Engineer: What is the target, and where does the binder sit?

Analyst: It is a mobilization protein, possibly a single domain of one. The site is a largely helical surface, with a hydrophobic stretch bordered by charged and polar residues.

Engineer: The target sequence is: MNRYNRKTAKWQQQNKEEQKMNKTEFIKARCTSEEKQRIKSKAESAGRKFSDYCREILLNGEVTAVPKMTDNEREAIAILQHTGRFYGQVSNLIKVKDERWVHITKNLSLCAKEAFKRFYNPHFRVDDEIYKVLNLKRDDR

The starting binder is: MSSNEELQLLLVVIYKQMVEALKEIIEDKEEELKKLKKSDDDDDEDEIEELEDTIKRLRKIRKKMKKELARLIKKYKEAKEED

A model of the two together, with the target as the first chain:
Amino acid sequence: MNRYNRKTAKWQQQNKEEQKMNKTEFIKARCTSEEKQRIKSKAESAGRKFSDYCREILLNGEVTAVPKMTDNEREAIAILQHTGRFYGQVSNLIKVKDERWVHITKNLSLCAKEAFKRFYNPHFRVDDEIYKVLNLKRDDR
Amino acid sequence: MSSNEELQLLLVVIYKQMVEALKEIIEDKEEELKKLKKSDDDDDEDEIEELEDTIKRLRKIRKKMKKELARLIKKYKEAKEED
């Protein structure tokens, strides 16, 4: 006894298909449980469903671009490379372990490590231990 | 102090350490050369020539490092003034 509704069901299915457009893909990102809860809380505060909130933020939000290395930072890295060449030339000439010269290798390695850290994270500050090793005072204020 | 100022300071410090250490190394080798010249051994003649050449090359490298150090100090001062 369900033949009477077949025309109506066809019409409803056509309208479903016509109205069911534009969302055929998924976006996935791993996050911690804490991150997920924070995003859920923001969606709730905005009065939005979680997925709607996420999609709107991704479409309309701004993200801070990865900082490009400045000309000064690029030059500093080049200078560190030239420093390595000077160090190598002297090391070949003295041929003997000289503690005064060997200690500079450690300091060169520390400086190179810090320059590379700044390339990946430009807000990184030089470690306090490096200041101590180089006998420098940090300006904290 | 900005992150650029910190990097420039490290470069200045490293070059100062290299220039000063090299000065002391050259002085020690000059003293070694004086001792070898007092000896008059034929085997020492080849060693004297090699040591003289080494000292000459080290002085040339140190001179280049001092020029770079002066340039780095200037850049560091300019970086501080622009902030």

Analyst: That binder lays two helices against the site. All structures and outcomes here are computed predictions, and none has been confirmed by experiment. Each trial is compared with the baseline, the best design so far.

Engineer: The first trial makes L7V, Q17I and E24W in the binder. How does it fare?

Analyst: It scores far below the baseline, with no reliable placement of the binder. Originally L7 rests against target A76 and A115, Q17 hydrogen bonds to N107, and E24 forms a salt bridge with R100. The new side chains cannot reproduce those polar links, but the blame cannot be divided.

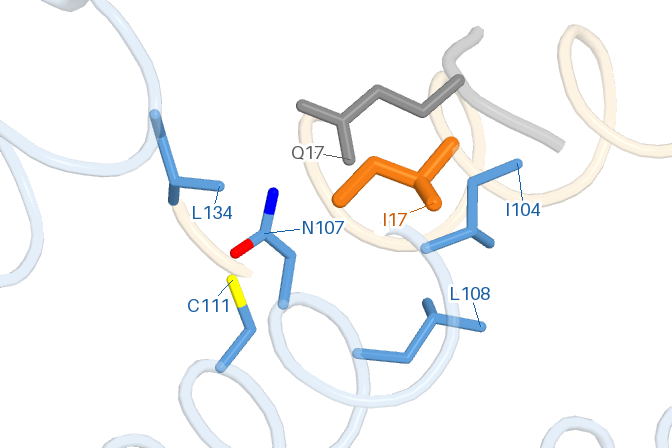
Q17I beside target I104, N107 and L108, with the old side chain gray, the new one orange and target residues blue. Each close-up shows one of several predicted models, with close polar atoms joined by dashes; the description keeps to bonds found in a majority of the models.

Engineer: What about E6M, I25H and M65F?

Analyst: They are expected to hurt badly, and the complex becomes uncertain. Methionine cannot make binder E6's salt bridges to target R125 and R138. Histidine brings polarity where I25 meets target W101, and phenylalanine adds rigid bulk where M65 meets target F86. Any of these could contribute.

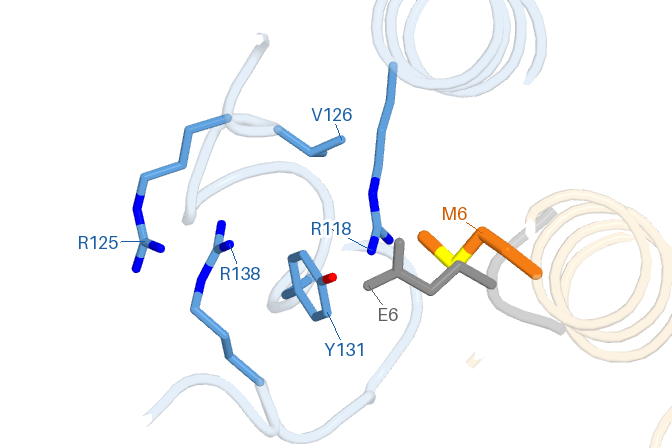
E6M with target R125, V126, Y131 and R138.

Engineer: And Q17A, D28H, K29R and L58F?

Analyst: That set is strongly disfavored by the calculation and yields no dependable structure. In the baseline, binder Q17 bonds to target N107, D28 pairs with R100, K29 lies against I94, and L58 nestles among V90, L93 and I94. Lost polar links or crowding by the ring are plausible causes.

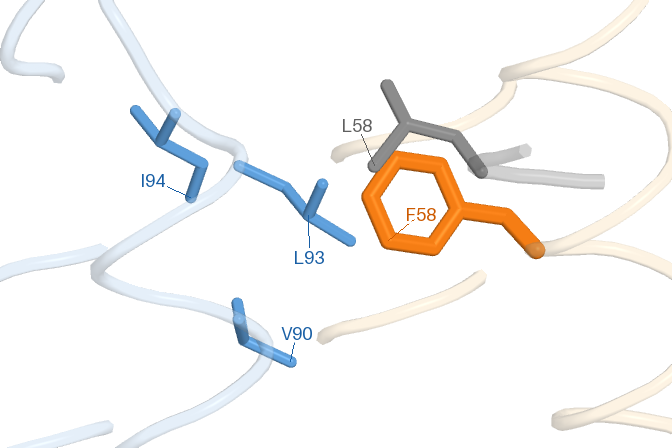
L58F with target V90, L93 and I94.

Engineer: How do I14K, K29E and L58V do?

Analyst: They underperform severely in silico, leaving the binder's position unresolved. Binder I14 sits against target N107, L108 and C111, a mostly nonpolar spot where a charge is probably costly. The charge reversal and shorter side chain near target I94 may also matter.

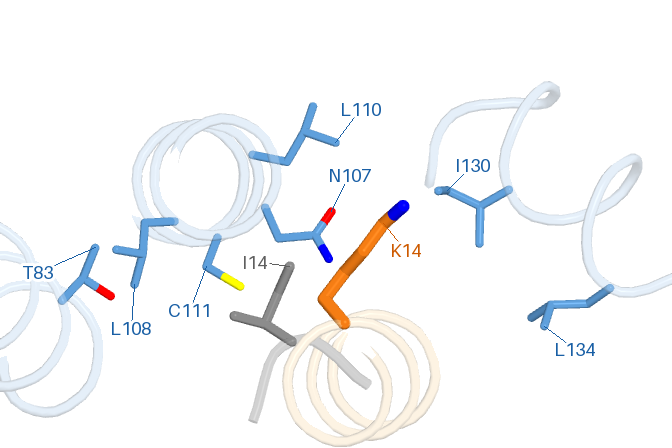
I14K with target N107, L108 and C111.

Engineer: What happens with L9E and Q17A?

Analyst: The pair scores below the baseline. Binder L9 loses its hydrophobic contact with target L136, and the glutamate only grazes Y131, R138 and D139. Alanine at 17 cannot hydrogen bond to target N107 and just brushes I104. Binder E6 also loses its links to target V126, Y131 and R138.

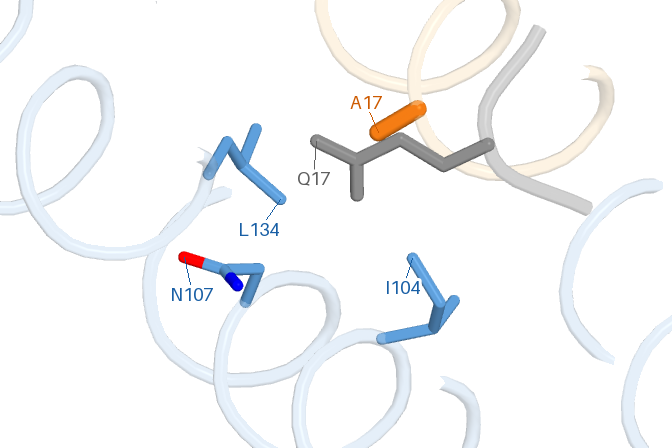
Q17A with target I104, N107 and L134.

Engineer: Next come L22Y, E50L and R57Q.

Analyst: These are computed to be highly unfavorable, with no trustworthy arrangement of the chains. Binder L22 normally touches target V90, E50 pairs with K95, and R57 lies along L93. Tyrosine may be too large for its space, though the salt bridge is removed at the same time.

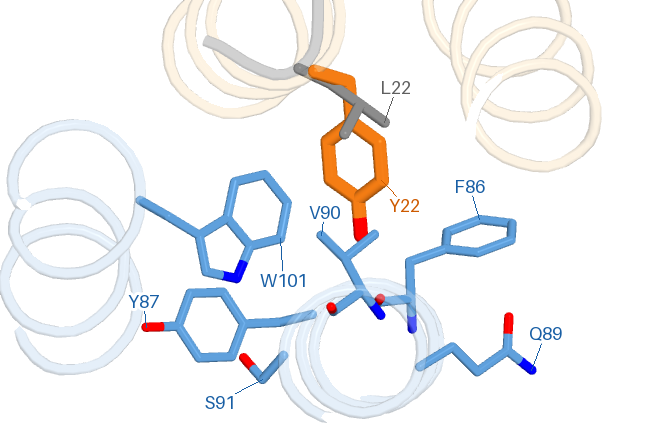
L22Y, overlaid on the earlier design's pose, with target F86, Y87, V90 and W101.

Engineer: What do S3A, V13D and Y15H do?

Analyst: They score about level with the baseline. Binder A3 touches target R118 without serine's hydrogen bonds, and D13 keeps L136 but loses L134. Where binder Y15 spans target I79, T83 and F86 and hydrogen bonds to T83, histidine merely touches T83. Binder A21 gains target W101, but the contacts do not explain why the losses cost so little.

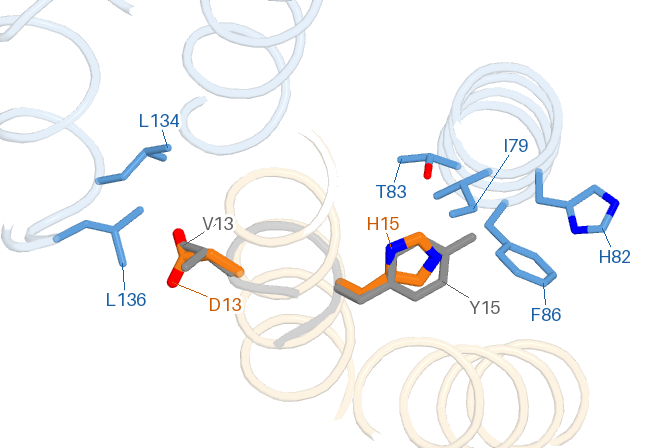
Y15H and V13D with target I79, T83, F86, L134 and L136.

Engineer: How about E6K, M18H, E50N and R71Q?

Analyst: The combination is expected to hurt. Binder K6 retains only target V126, while N50 and Q71 give up salt bridges to K95 and E75. Histidine at 18 stays against target W101 and I104, trading T83 for L108. Binder Y15 and Q17 lose their hydrogen bonds too, so the cost may be widely spread.

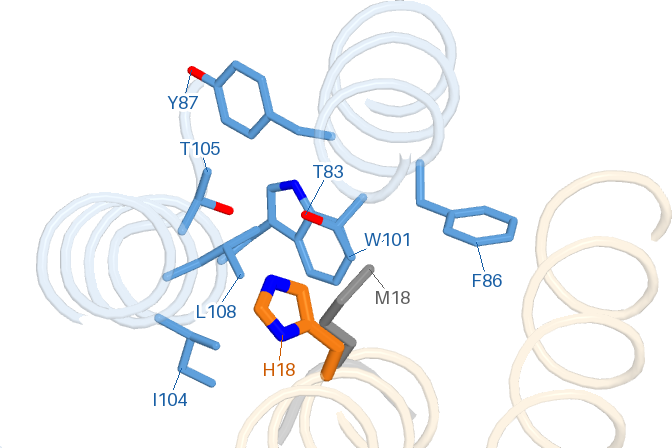
M18H with target T83, W101, I104 and L108.

Engineer: And E50G, L58M, E68L and K75R?

Analyst: The calculation is essentially indifferent. Glycine drops the salt bridge to target K95, and binder M58 keeps L93 and I94 but not V90. Meanwhile binder L68 settles against target F86, which glutamate only skims, and R75 keeps the E75 salt bridge while adding a hydrogen bond to N72. Gains and losses may cancel.

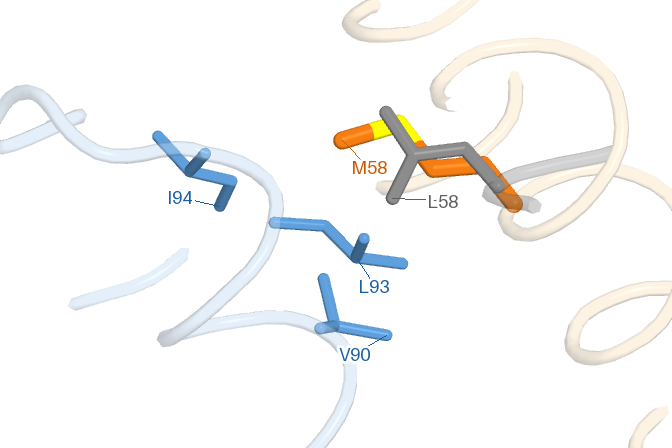
L58M with target V90, L93 and I94.

Engineer: What comes of I14L, Q17D, E68M and A79I?

Analyst: This design outperforms the baseline in silico and replaces it. Binder L14 keeps target N107, L108 and C111, and D17 preserves the hydrogen bond to N107. Binder M68 now reaches target I79, while binder I79 only brushes target N72. The added nonpolar contact is a plausible benefit, though no substitution is tested alone.

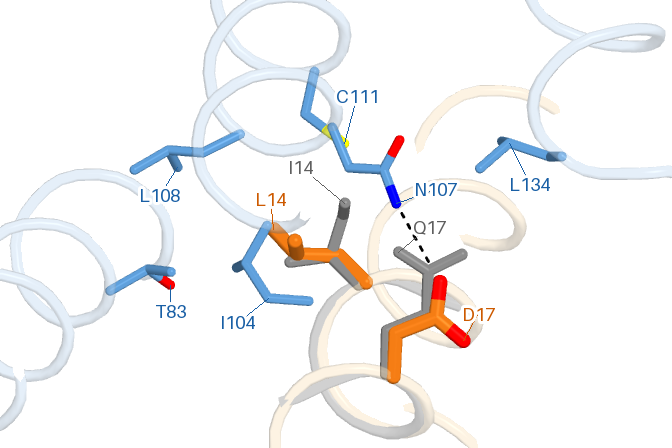
I14L and Q17D with target I104, N107, L108 and C111.

Engineer: From there, what about L14A and I25F?

Analyst: They score far below the new baseline, and no credible complex emerges. Alanine probably leaves a gap against target L108 and C111. Phenylalanine may crowd target D98 and W101, which binder I25 touches. Either could be responsible.

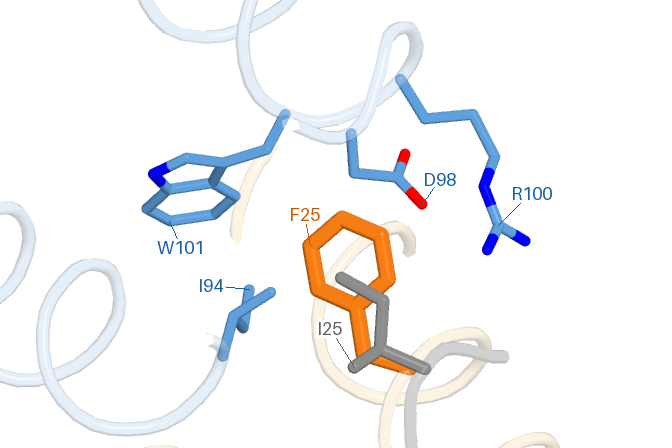
I25F with target I94, D98, R100 and W101.

Engineer: How do N4E, Q8F and I79L fare?

Analyst: They are favored by the calculation and carried forward. Binder N4 and Q8 hardly engage the target, whereas E4 hydrogen bonds to T70 and N72, despite the like charge of nearby E73, and F8 covers N72, E75 and A76. Binder L79 remains marginal, so the gain probably comes from extending the first helix's contact surface.

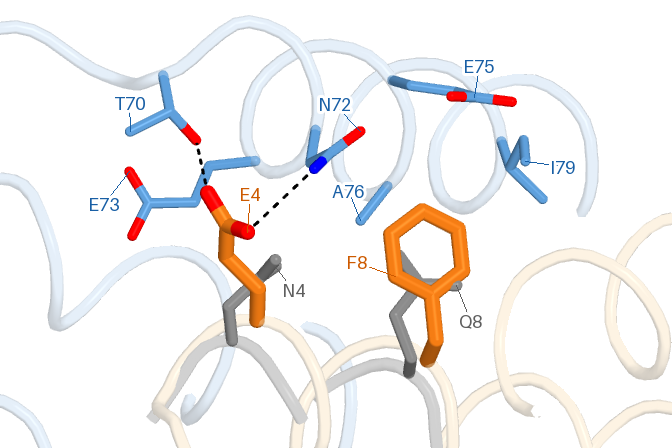
N4E and Q8F with target T70, N72, E73, E75 and A76.

Engineer: What about E6Q, I25D and M65H?

Analyst: That set is computed to be unfavorable. Binder Q6 touches target V126 but loses glutamate's salt bridges and hydrogen bonds, and H65 stays on F86. Binder D25 gains a salt bridge to target R100 and hydrogen bonds to W101 and the K95 backbone. However, binder M18 loses target W101 and L22 loses V90, so new polar bonds may come at the expense of hydrophobic fit.

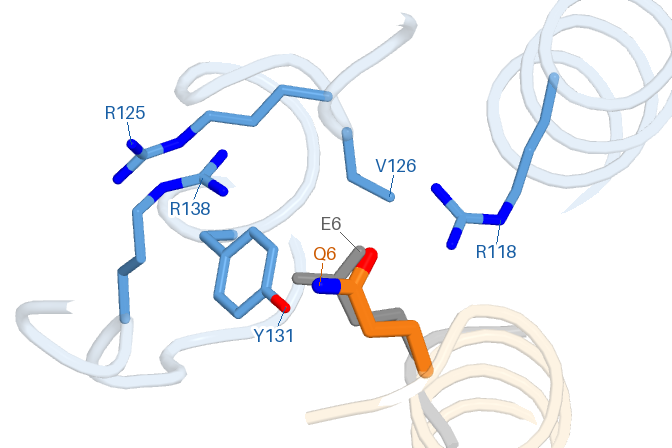
E6Q with target R125, V126, Y131 and R138.

Engineer: And L10I, V13N and L72I?

Analyst: They leave the prediction about unchanged. Binder I10 adds target C111, I130 and L134 to V126, N13 keeps L134 and L136, and I72 still meets target I79. Elsewhere, binder E6 loses its backbone hydrogen bond to target V126, and A21 loses R100. Touching more residues is not automatically an advantage.

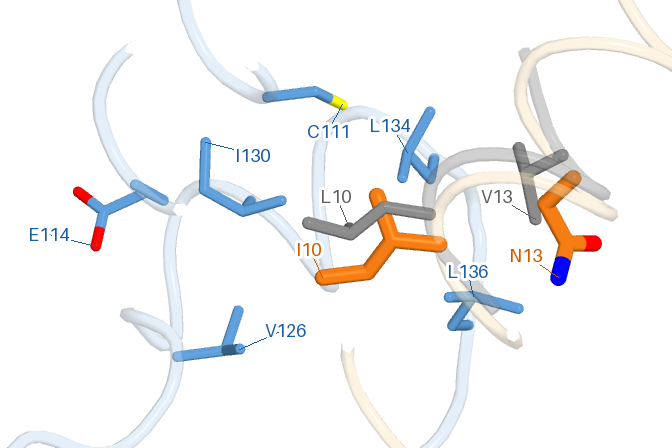
L10I and V13N with target C111, V126, I130, L134 and L136.

Engineer: What happens with E6Y, L10F, L14Y and D28T?

Analyst: They underperform in silico. Binder Y6 exchanges its polar network for contact with target R118, and F10 moves from V126 to L134. Binder Y14 keeps only target L108, losing T83, N107 and C111, while T28 forfeits the R100 salt bridge. The rings may be too bulky to seat the helix well.

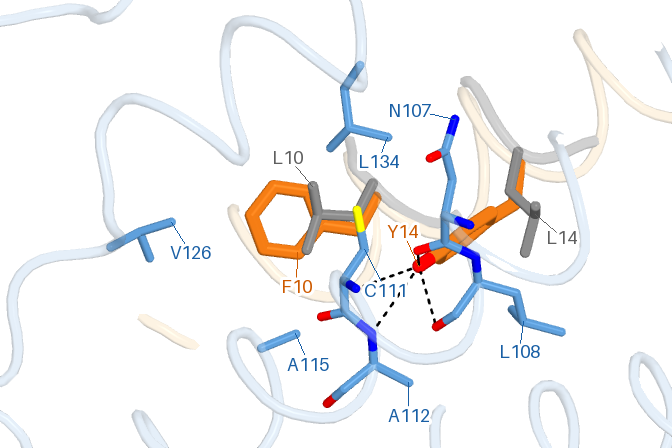
L14Y and L10F with target N107, L108, C111, V126 and L134.

Engineer: How do E6L and A21V do?

Analyst: They score above the baseline and are kept. Binder L6 gives up glutamate's links to target R125, V126, Y131 and R138 and lies against E114. Binder V21 touches target W101 and I104 as well as R100, which alanine already reaches. Binder L7 gains target E114 and L11 gains C111, while L9 and V13 leave L136. Closer nonpolar fit may outweigh the lost bonds, but neither substitution can claim sole credit.

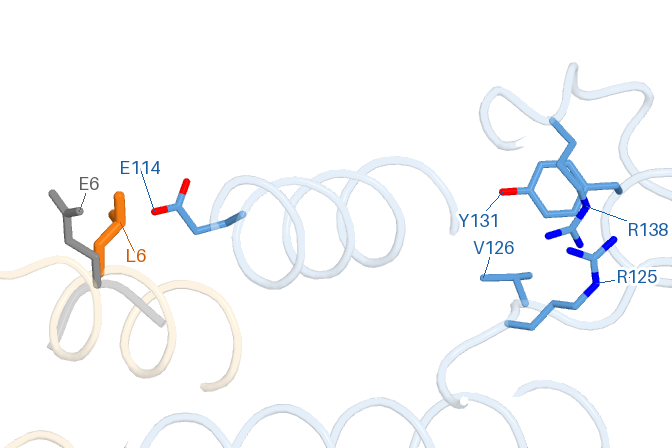
E6L with target E114, R125, V126, Y131 and R138.

Engineer: Which design is best overall?

Analyst: That last one, which scores far above the start and has a confidently predicted interface. It carries N4E, E6L, Q8F, I14L, Q17D, A21V, E68M and A79L.

Its sequence is: MSSEELLFLLLVVLYKDMVEVLKEIIEDKEEELKKLKKSDDDDDEDEIEELEDTIKRLRKIRKKMKKMLARLIKKYKELKEED

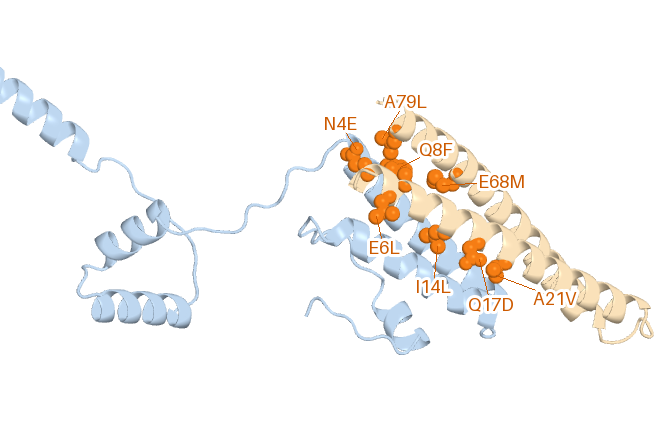
The final complex, with the target pale blue, the binder pale orange and side chains that differ from the start as orange spheres.

Engineer: So what does this target want from a binder?

Analyst: The predictions favor a continuous nonpolar face. On the binder's first helix, L7, F8 and L11 cover the area around target A76, L14 meets L108 and C111, and M18, V21 and I25 surround W101. On the second, L58 and I61 meet target V90, M65 meets F86, and M68 and L72 meet I79.

Favored designs keep polar partners alongside: binder E4 for target T70 and N72, glutamine or aspartate at 17 for N107, acids at 24 and 28 for R100, and bases at 71 and 75 for E75. Binder positions 3, 13, 15 and 50 appear more tolerant, and the salt bridges at 6 are dispensable when leucine arrives with V21.

The predictions lean against lysine, alanine or tyrosine at binder 14, nonpolar residues at 17, and polar or aromatic replacements at 25. At 58, methionine is tolerated, while phenylalanine and valine appear only in disfavored designs. Since substitutions always come in groups, these preferences are inferences, with medium-sized hydrophobic side chains the best-supported choice for the core.